# Single substitutions in a nanobody designed against a Lentisphaeria PIN family protein

Target, a putative toxin-antitoxin system toxin component (PIN family) from a Lentisphaeria bacterium: MMFYAVIDTNVLVSALLNINSNPGIVLCSVFNGQTTPLINTDILAEYREVLARKKFHFPKETVDIILKRLENSSLKTEEIPAEFPEVSDPKDRCFFAVTMAARQTEEALLITGNIRHFPQQPFVVTPAQFVEMLHNRA

Starting nanobody (VHH): EVQLVESGGGLVQPGGSLRLSCAASGYSISGAIMGWYRQAPGKGREFVAAIFPDGETNYADSVKGRFTISRDNSKNTVYLQMNSLRAEDTAVYYCAAIRFDSGVTLYWGQGTQVTVSS

The two are predicted to dock like this:
Amino acid sequence: MMFYAVIDTNVLVSALLNINSNPGIVLCSVFNGQTTPLINTDILAEYREVLARKKFHFPKETVDIILKRLENSSLKTEEIPAEFPEVSDPKDRCFFAVTMAARQTEEALLITGNIRHFPQQPFVVTPAQFVEMLHNRA
Amino acid sequence: EVQLVESGGGLVQPGGSLRLSCAASGYSISGAIMGWYRQAPGKGREFVAAIFPDGETNYADSVKGRFTISRDNSKNTVYLQMNSLRAEDTAVYYCAAIRFDSGVTLYWGQGTQVTVSS
Repeated sequence: MMFYAVIDTNVLVSALLNINSNPGIVLCSVFNGQTTPLINTDILAEYREVLARKKFHFPKETVDIILKRLENSSLKTEEIPAEFPEVSDPKDRCFFAVTMAARQTEEALLITGNIRHFPQQPFVVTPAQFVEMLHNRA
Repeated sequence: EVQLVESGGGLVQPGGSLRLSCAASGYSISGAIMGWYRQAPGKGREFVAAIFPDGETNYADSVKGRFTISRDNSKNTVYLQMNSLRAEDTAVYYCAAIRFDSGVTLYWGQGTQVTVSS
């Protein structure tokens, strides 16, 4: 079973800081072909900006390869043209809007460690919850 | 200790072919992202190709259709097949490994020279 997911930037940061963590398993599921990332131009730009921050000390070559893979493996998805006042952070609204647009055609998920920033929906899941879904799909 | 050793470089005429190898030791490549970079004299190191654990590949636009990256996990080796070589492909070619252990670590080989000249 193939998963489709919008991945919150902080999940990528956490994965690169500790690949053996639940966020690390989420990222590895993309590399193993189990998960297809969903992005738009704004999400990719945020990934690039945040992962390049000097405080993380991520090797530039590693970030470039990962982002190129995400871009090439992803389904490009425009935001649904709607306002989401229940999502207070504008960046979080972008992630939610892309998820909602993708759910018009796929069983898309939003994977975030900040689950409280989003409406309480069964498709908004933490990395731990998504890892449980990966284990149960067989 | 992780080591990457490139081989297969040399002098070749334009239009010719070479196959580069990168043998890894001290580390299994099966779960790693493997890649090739190159550096021409007086220039920075540039991306050439990458291969992911699931076999997905990425290429620089300048080499698409001419170069093919592949891996043989049983030999712990990654390859770069270079066809239709051009003078601008002249460079030192470096193997790279992205290792996921207690963080993200990038390993480099020492490089192999490729010279495309009449």

The site was largely helical. In the starting model, the nanobody's CDR2 lay against target Phe31, Asn32, Ile65, Lys68, Arg69 and Asn72, while CDR3 reached Leu16, Ile19, Asn20, Phe31 and the stretch from Pro59 to Ile65. CDR1 also touched target Phe31, and the framework met Glu61 and Ile65. Numbering is sequential along each chain and follows no antibody scheme.

All structures were modelled, and every effect on binding was judged computationally rather than measured. Each mutant was made from, and compared with, the current lead, initially the starting nanobody.

## 1. L106F

Leu106, in the binder's CDR3, rested against target Pro59 and Glu61. With phenylalanine there, predicted binding was reduced, and the starting design remained the lead. No reliable binding mode emerged, so contacts could not explain the loss.

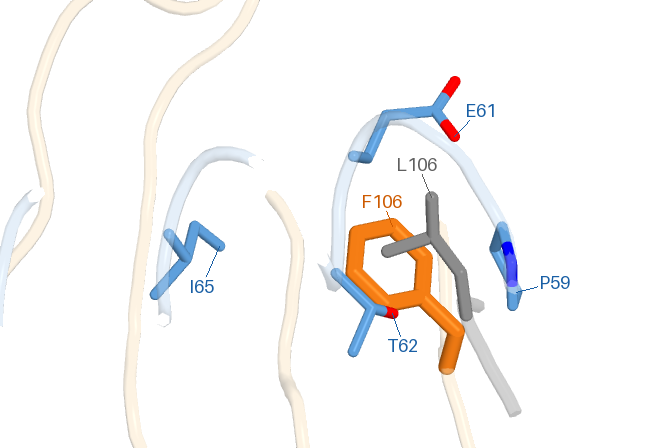
L106F near target Pro59, Glu61, Thr62 and Ile65, with the old side chain in gray, the new one in orange and target residues in blue. Each close-up shows one of several predicted models, with close polar atoms joined by dashes; the discussion ignores those that don't recur across predictions.

## 2. I98L

Ile98 of CDR3 contacted target Thr62 and Ile65. The leucine mutant was far superior by the score and became the current lead. Leu98 itself touched Thr62, but the gains lay elsewhere. Binder Asp54 made a backbone-to-backbone hydrogen bond with target Phe31 and met Gly33, and binder Phe100 reached target Cys28. Binder Asp101 lost its backbone hydrogen bond to target Asn20. Moving the side-chain branch away from the backbone may have let the loops settle better.

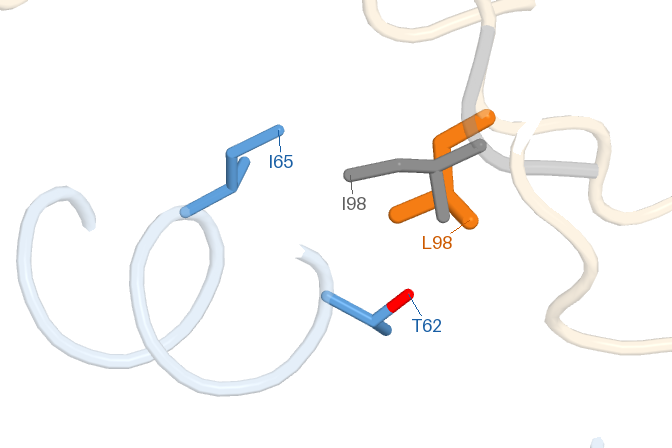
I98L beside target Thr62 and Ile65.

## 3. F52E

The CDR2 residue Phe52 lay against target Phe31, Ile65 and Arg69. Glutamate was predicted to be severely damaging and was discarded. The complex could not be modelled with confidence. Any attraction to target Arg69 probably could not offset losing a ring and placing a charge beside hydrophobic residues.

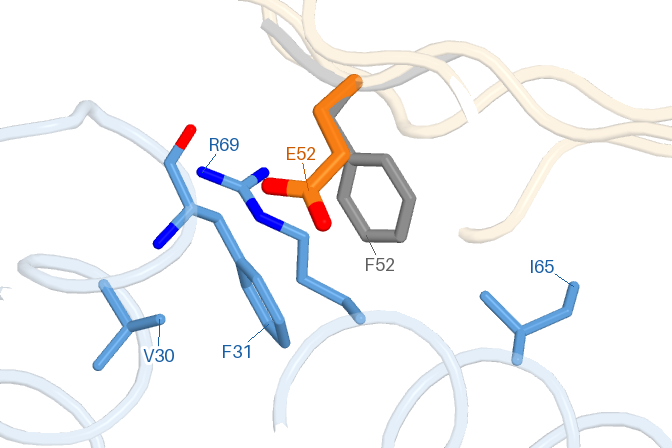
F52E overlaid on the earlier pose, with target Val30, Phe31, Ile65 and Arg69.

## 4. F100D

In CDR3, Phe100 nestled among target Ile19, Cys28 and Phe31. The aspartate mutant underperformed badly in silico, leaving the lead unchanged. Its placement was uncertain, but a short, charged side chain would be expected to cover this nonpolar patch poorly.

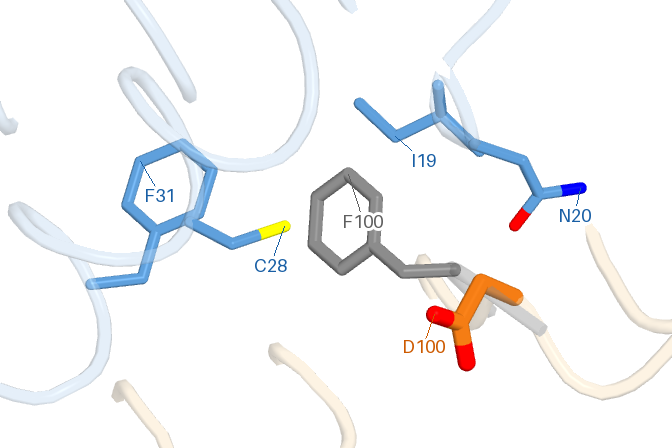
F100D overlaid on the earlier pose, with target Ile19, Asn20, Cys28 and Phe31.

## 5. V104K

Val104, also in CDR3, touched target Leu16, Ile19 and Thr62. Lysine sharply reduced predicted binding and was not kept. No dependable pose was obtained. The long, charged side chain was probably ill suited to these mostly aliphatic neighbours.

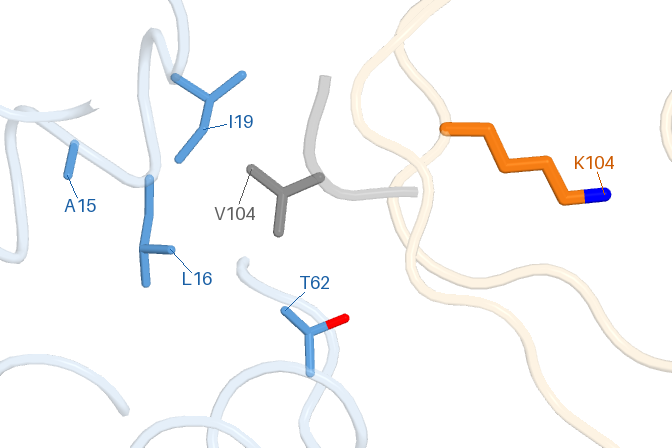
V104K overlaid on the earlier pose, with target Ala15, Leu16, Ile19 and Thr62.

## 6. V104F

Phenylalanine replaced the same valine against target Leu16, Ile19 and Thr62. This mutant was inferior by the score, so valine stayed. The ring kept all three contacts and added target Leu27 and Ile66. More contact thus did not make a better design, perhaps because the extra bulk disturbed the loop's fit.

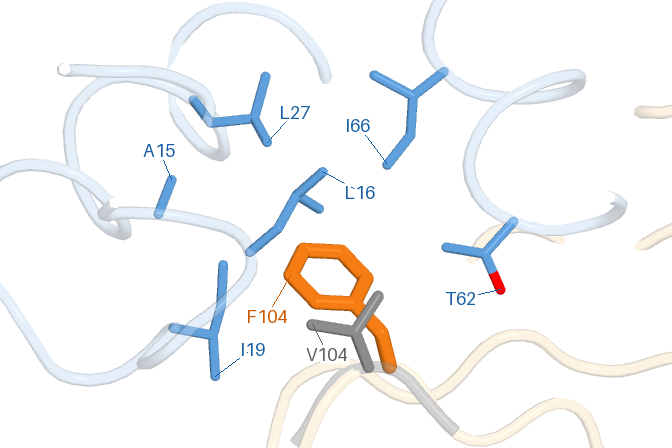
V104F among target Leu16, Ile19, Leu27, Thr62 and Ile66.

## 7. V104N

Asparagine was next placed at binder position 104, where valine met target Leu16, Ile19 and Thr62. It was predicted to be highly damaging and was dropped. The binding mode was unreliable. Since asparagine is close to valine in size, the position appeared to need nonpolar character as well as compactness.

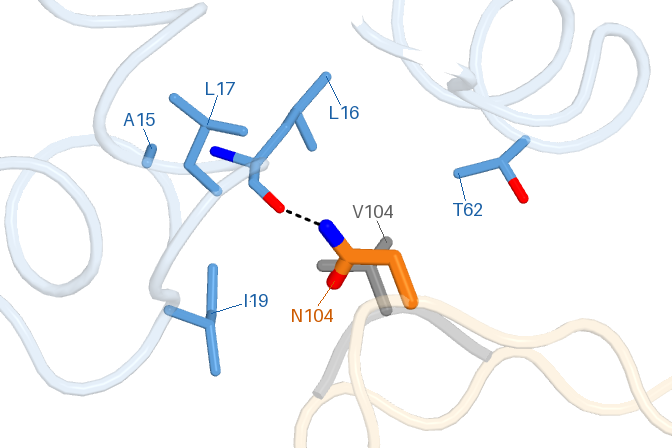
V104N near target Ala15, Leu16, Leu17, Ile19 and Thr62.

## 8. L106W

In the current lead, binder Leu106 touched only target Glu61. The tryptophan mutant outperformed that design in silico and took its place, carrying I98L/L106W forward. Trp106 spread across target Glu61, Thr62 and Ile65 and formed a hydrogen bond to Thr62. Binder Ala50 also reached target Ile65, while framework Tyr37 lost its contacts with Glu61 and Ile65, including a hydrogen bond to the Glu61 backbone. The indole's breadth and its NH donor may explain the contrast with phenylalanine, although L106F was made before I98L was present.

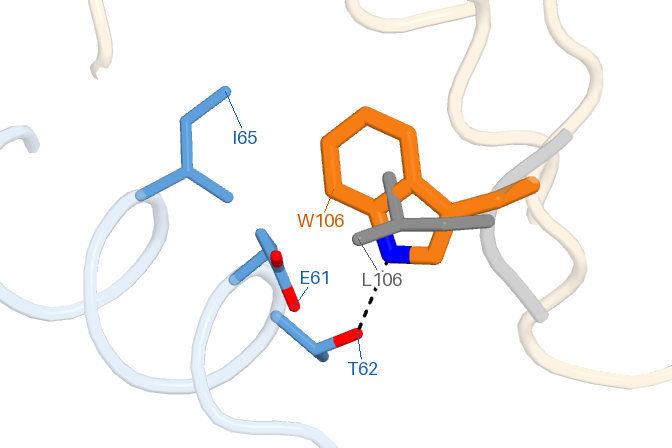
L106W against target Glu61, Thr62 and Ile65.

## 9. F100Y

This substitution added a hydroxyl to binder Phe100, which contacted target Ile19, Cys28 and Phe31. Predicted binding was greatly reduced, and the lead was retained. Tyr100 kept the same partners, but binder Phe47 parted from target Lys68, binder Pro53 left target Phe31, and binder Asp54 lost a hydrogen bond to the target Gly33 backbone. Accommodating the hydroxyl may have shifted the whole nanobody.

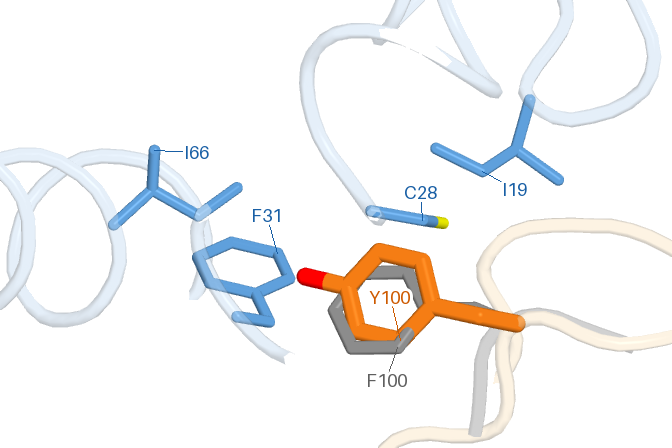
F100Y with target Ile19, Cys28, Phe31 and Ile66.

## 10. F52E

Glutamate was introduced at binder position 52 in the I98L/L106W background, where phenylalanine touched target Phe31 and Arg69. The mutant was far inferior by the score and was set aside. Again no credible pose resulted, suggesting that Trp106 could not compensate for the missing ring.

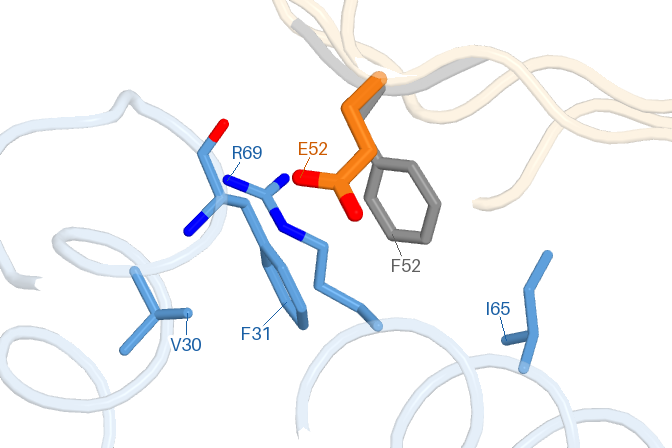
F52E overlaid on the earlier pose, near target Val30, Phe31, Ile65 and Arg69.

## 11. F100H

Histidine replaced binder Phe100 at the patch formed by target Ile19, Cys28 and Phe31. It underperformed by a wide margin in silico and was not adopted. With no trustworthy model to inspect, the likeliest reason was that imidazole is too small and polar for this surface.

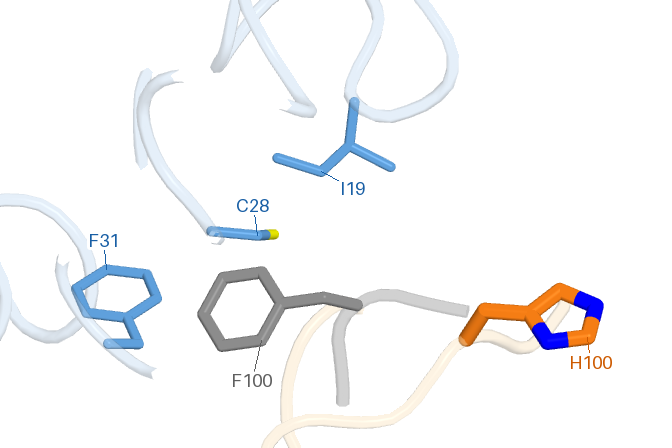
F100H overlaid on the earlier pose, with target Ile19, Cys28 and Phe31.

## 12. D54Q

Asp54 of CDR2 touched target Phe31, Asn32 and Gly33, formed a salt bridge with Arg69, and hydrogen-bonded to the backbones of Phe31 and Gly33. Glutamine was predicted to be strongly damaging, and aspartate stayed. Gln54 retained only a contact with Gly33. Binder Glu56 paired with target Arg69 and binder Val104 met target Thr62, without rescuing the design. The longer side chain may have pushed the loop out of its backbone-to-backbone bond with target Phe31.

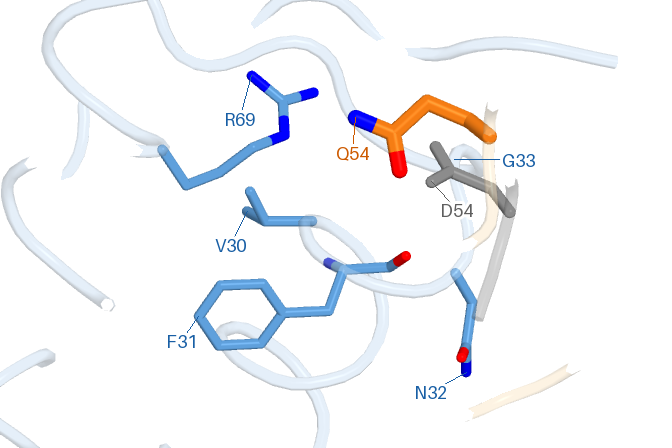
D54Q near target Phe31, Asn32, Gly33 and Arg69.

## 13. F100L

Leucine was substituted for the binder's Phe100 ring, which lay on target Ile19, Cys28 and Phe31. Predicted binding fell steeply, so the lead stood. The mutant could not be placed confidently. Hydrophobicity alone seemed insufficient, and the flat shape of a phenyl ring probably mattered too.

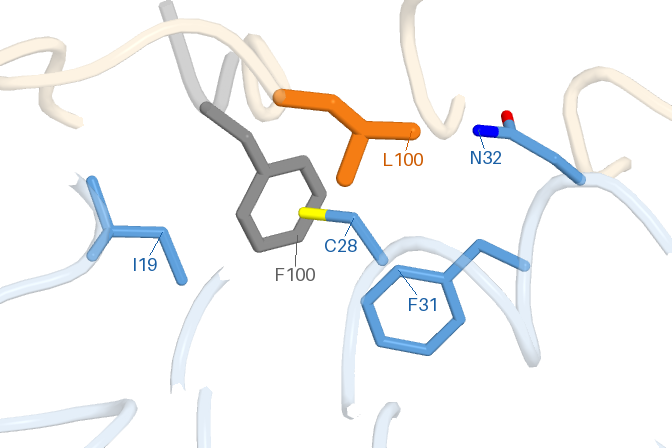
F100L overlaid on the earlier pose, with target Ile19, Cys28, Phe31 and Asn32.

## 14. L98Q

Binder Leu98 now only grazed target Thr62 and Ile65. The glutamine mutant was markedly inferior by the score and was rejected. It yielded no well-defined complex. That so light a contact mattered so much suggested a structural role, with leucine supporting CDR3 in a way a polar amide could not.

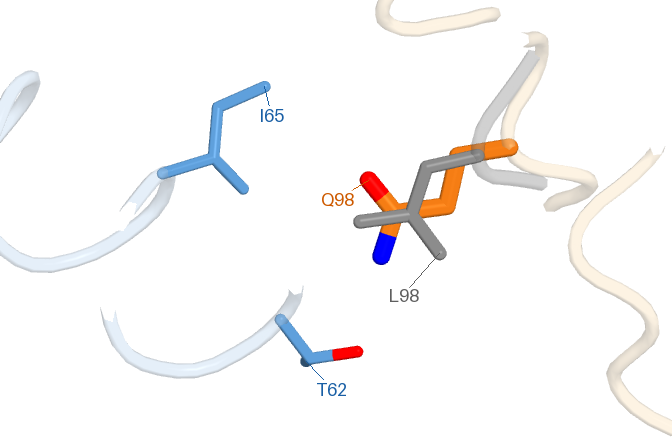
L98Q overlaid on the earlier pose, with target Thr62 and Ile65.

## 15. F100W

Binder Phe100, in contact with target Ile19, Cys28 and Phe31, was enlarged to tryptophan. The substitution was predicted to be very damaging and was not carried forward. Trp100 kept Ile19 and Phe31 but missed Cys28, and binder Pro53 lost target Phe31. In the framework, Tyr37 and Trp108 gained contact with target Glu61, and Asp61 formed a salt bridge with target Lys68. The larger ring may have tilted the nanobody toward its framework side.

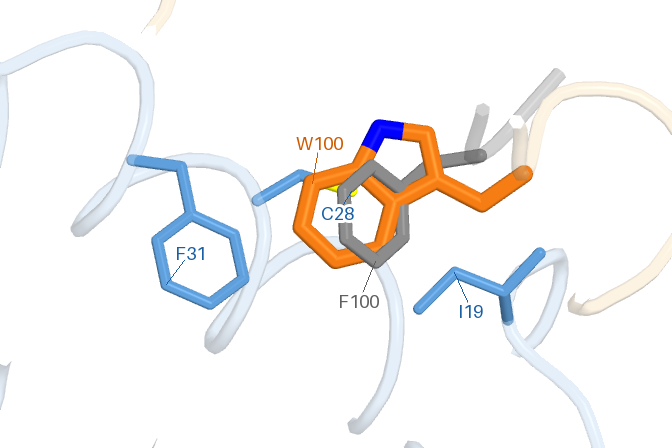
F100W with target Ile19, Cys28 and Phe31.

## 16. F52Y

A hydroxyl was added to binder Phe52, which touched target Phe31 and Arg69. Predicted binding was improved, and F52Y/I98L/L106W became the current lead. Tyr52 lay against target Ile65 and Arg69, rather than Phe31, and hydrogen-bonded to the Ile65 backbone. Binder Asn58 gained a hydrogen bond to the target Lys68 backbone, while binder Asp54 lost its bond to that of Gly33. The benefit probably came from keeping the ring while giving the hydroxyl a partner, which it lacked at position 100.

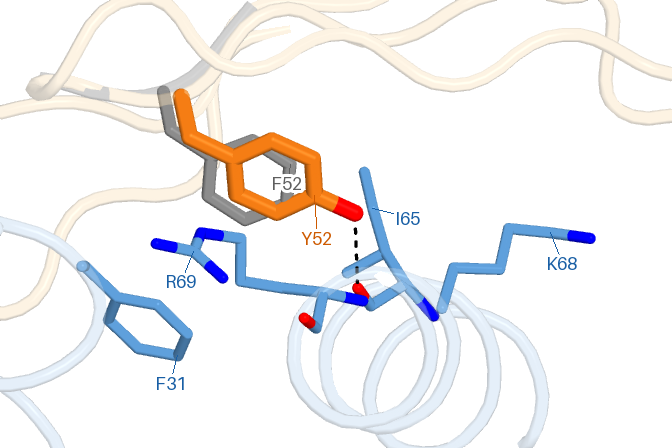
F52Y with target Phe31, Ile65, Lys68 and Arg69.

## 17. D54G

Glycine removed the side chain of binder Asp54, which contacted target Phe31, Asn32 and Gly33 and formed a salt bridge with Arg69. The substitution was predicted to be tolerated, with no clear gain, so the lead stayed. Gly54 kept only the backbone-to-backbone hydrogen bond with target Phe31, and binder Tyr52 gained contact with that residue. The salt bridge therefore appeared dispensable in this background.

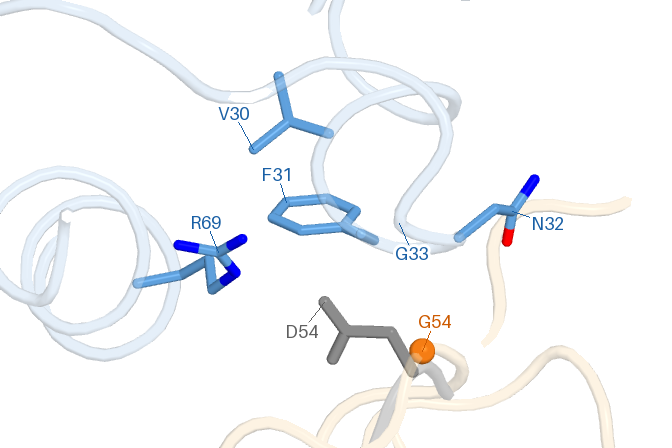
D54G near target Phe31, Asn32, Gly33 and Arg69.

## 18. D54S

Serine replaced the same aspartate, which lay against target Phe31, Asn32 and Gly33 and paired with Arg69. Predicted binding was essentially unchanged, and aspartate was retained. As with glycine, only the backbone bond to target Phe31 persisted at this position, and binder Tyr52 touched Phe31. Both small residues preserved the bond that glutamine had lost, suggesting that it mattered more than charge.

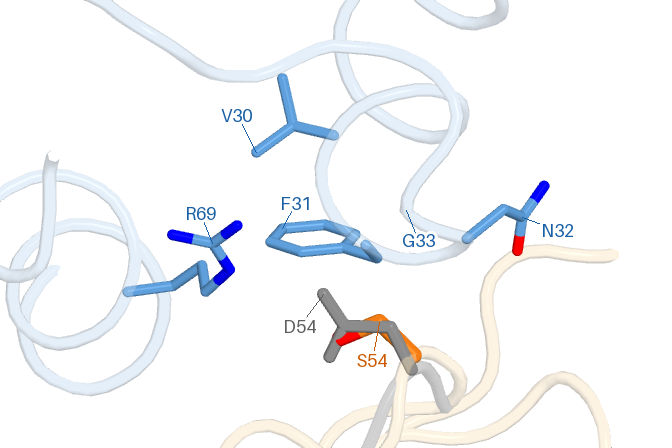
D54S near target Phe31, Asn32, Gly33 and Arg69.

## Final design

The best design overall, F52Y/I98L/L106W, was far superior to the start by the score, and its interface was predicted with confidence.

Final nanobody: EVQLVESGGGLVQPGGSLRLSCAASGYSISGAIMGWYRQAPGKGREFVAAIYPDGETNYADSVKGRFTISRDNSKNTVYLQMNSLRAEDTAVYYCAALRFDSGVTWYWGQGTQVTVSS

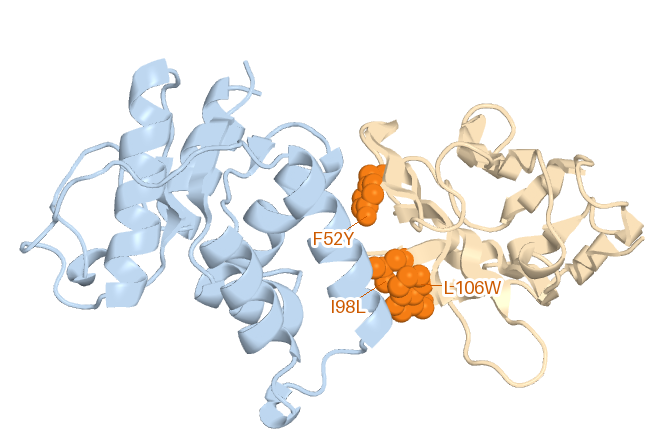
The whole final complex, with the target in pale blue, the binder in pale orange and side chains that differ from the start as orange spheres.

## What the predictions favored

The target's hydrophobic surface was best served by closely matched shapes. Against target Ile19, Cys28 and Phe31, the predictions favored phenylalanine at binder position 100, where aspartate, histidine, leucine, tyrosine and tryptophan all fared far worse. Binder position 104, beside target Ile19, favored compact, nonpolar valine. Position 98 favored leucine, apparently for an indirect effect on the fit.

Along the target helix from Glu61 to Asn72, the predictions favored aromatic residues that could also donate a hydrogen bond: binder Trp106 to target Thr62, and binder Tyr52 to the target Ile65 backbone. Binder position 54 accepted aspartate, serine or glycine, all short enough to keep the backbone bond with target Phe31. Binder Ile33, Phe47, Ala50, Pro53 and residues 56 to 58 completed the interface but were not varied.

The predictions argued against glutamate at binder position 52, glutamine at 54 or 98, any tested replacement at 100, phenylalanine at 106, and polar, charged or bulky side chains at 104, even where bulk added contacts.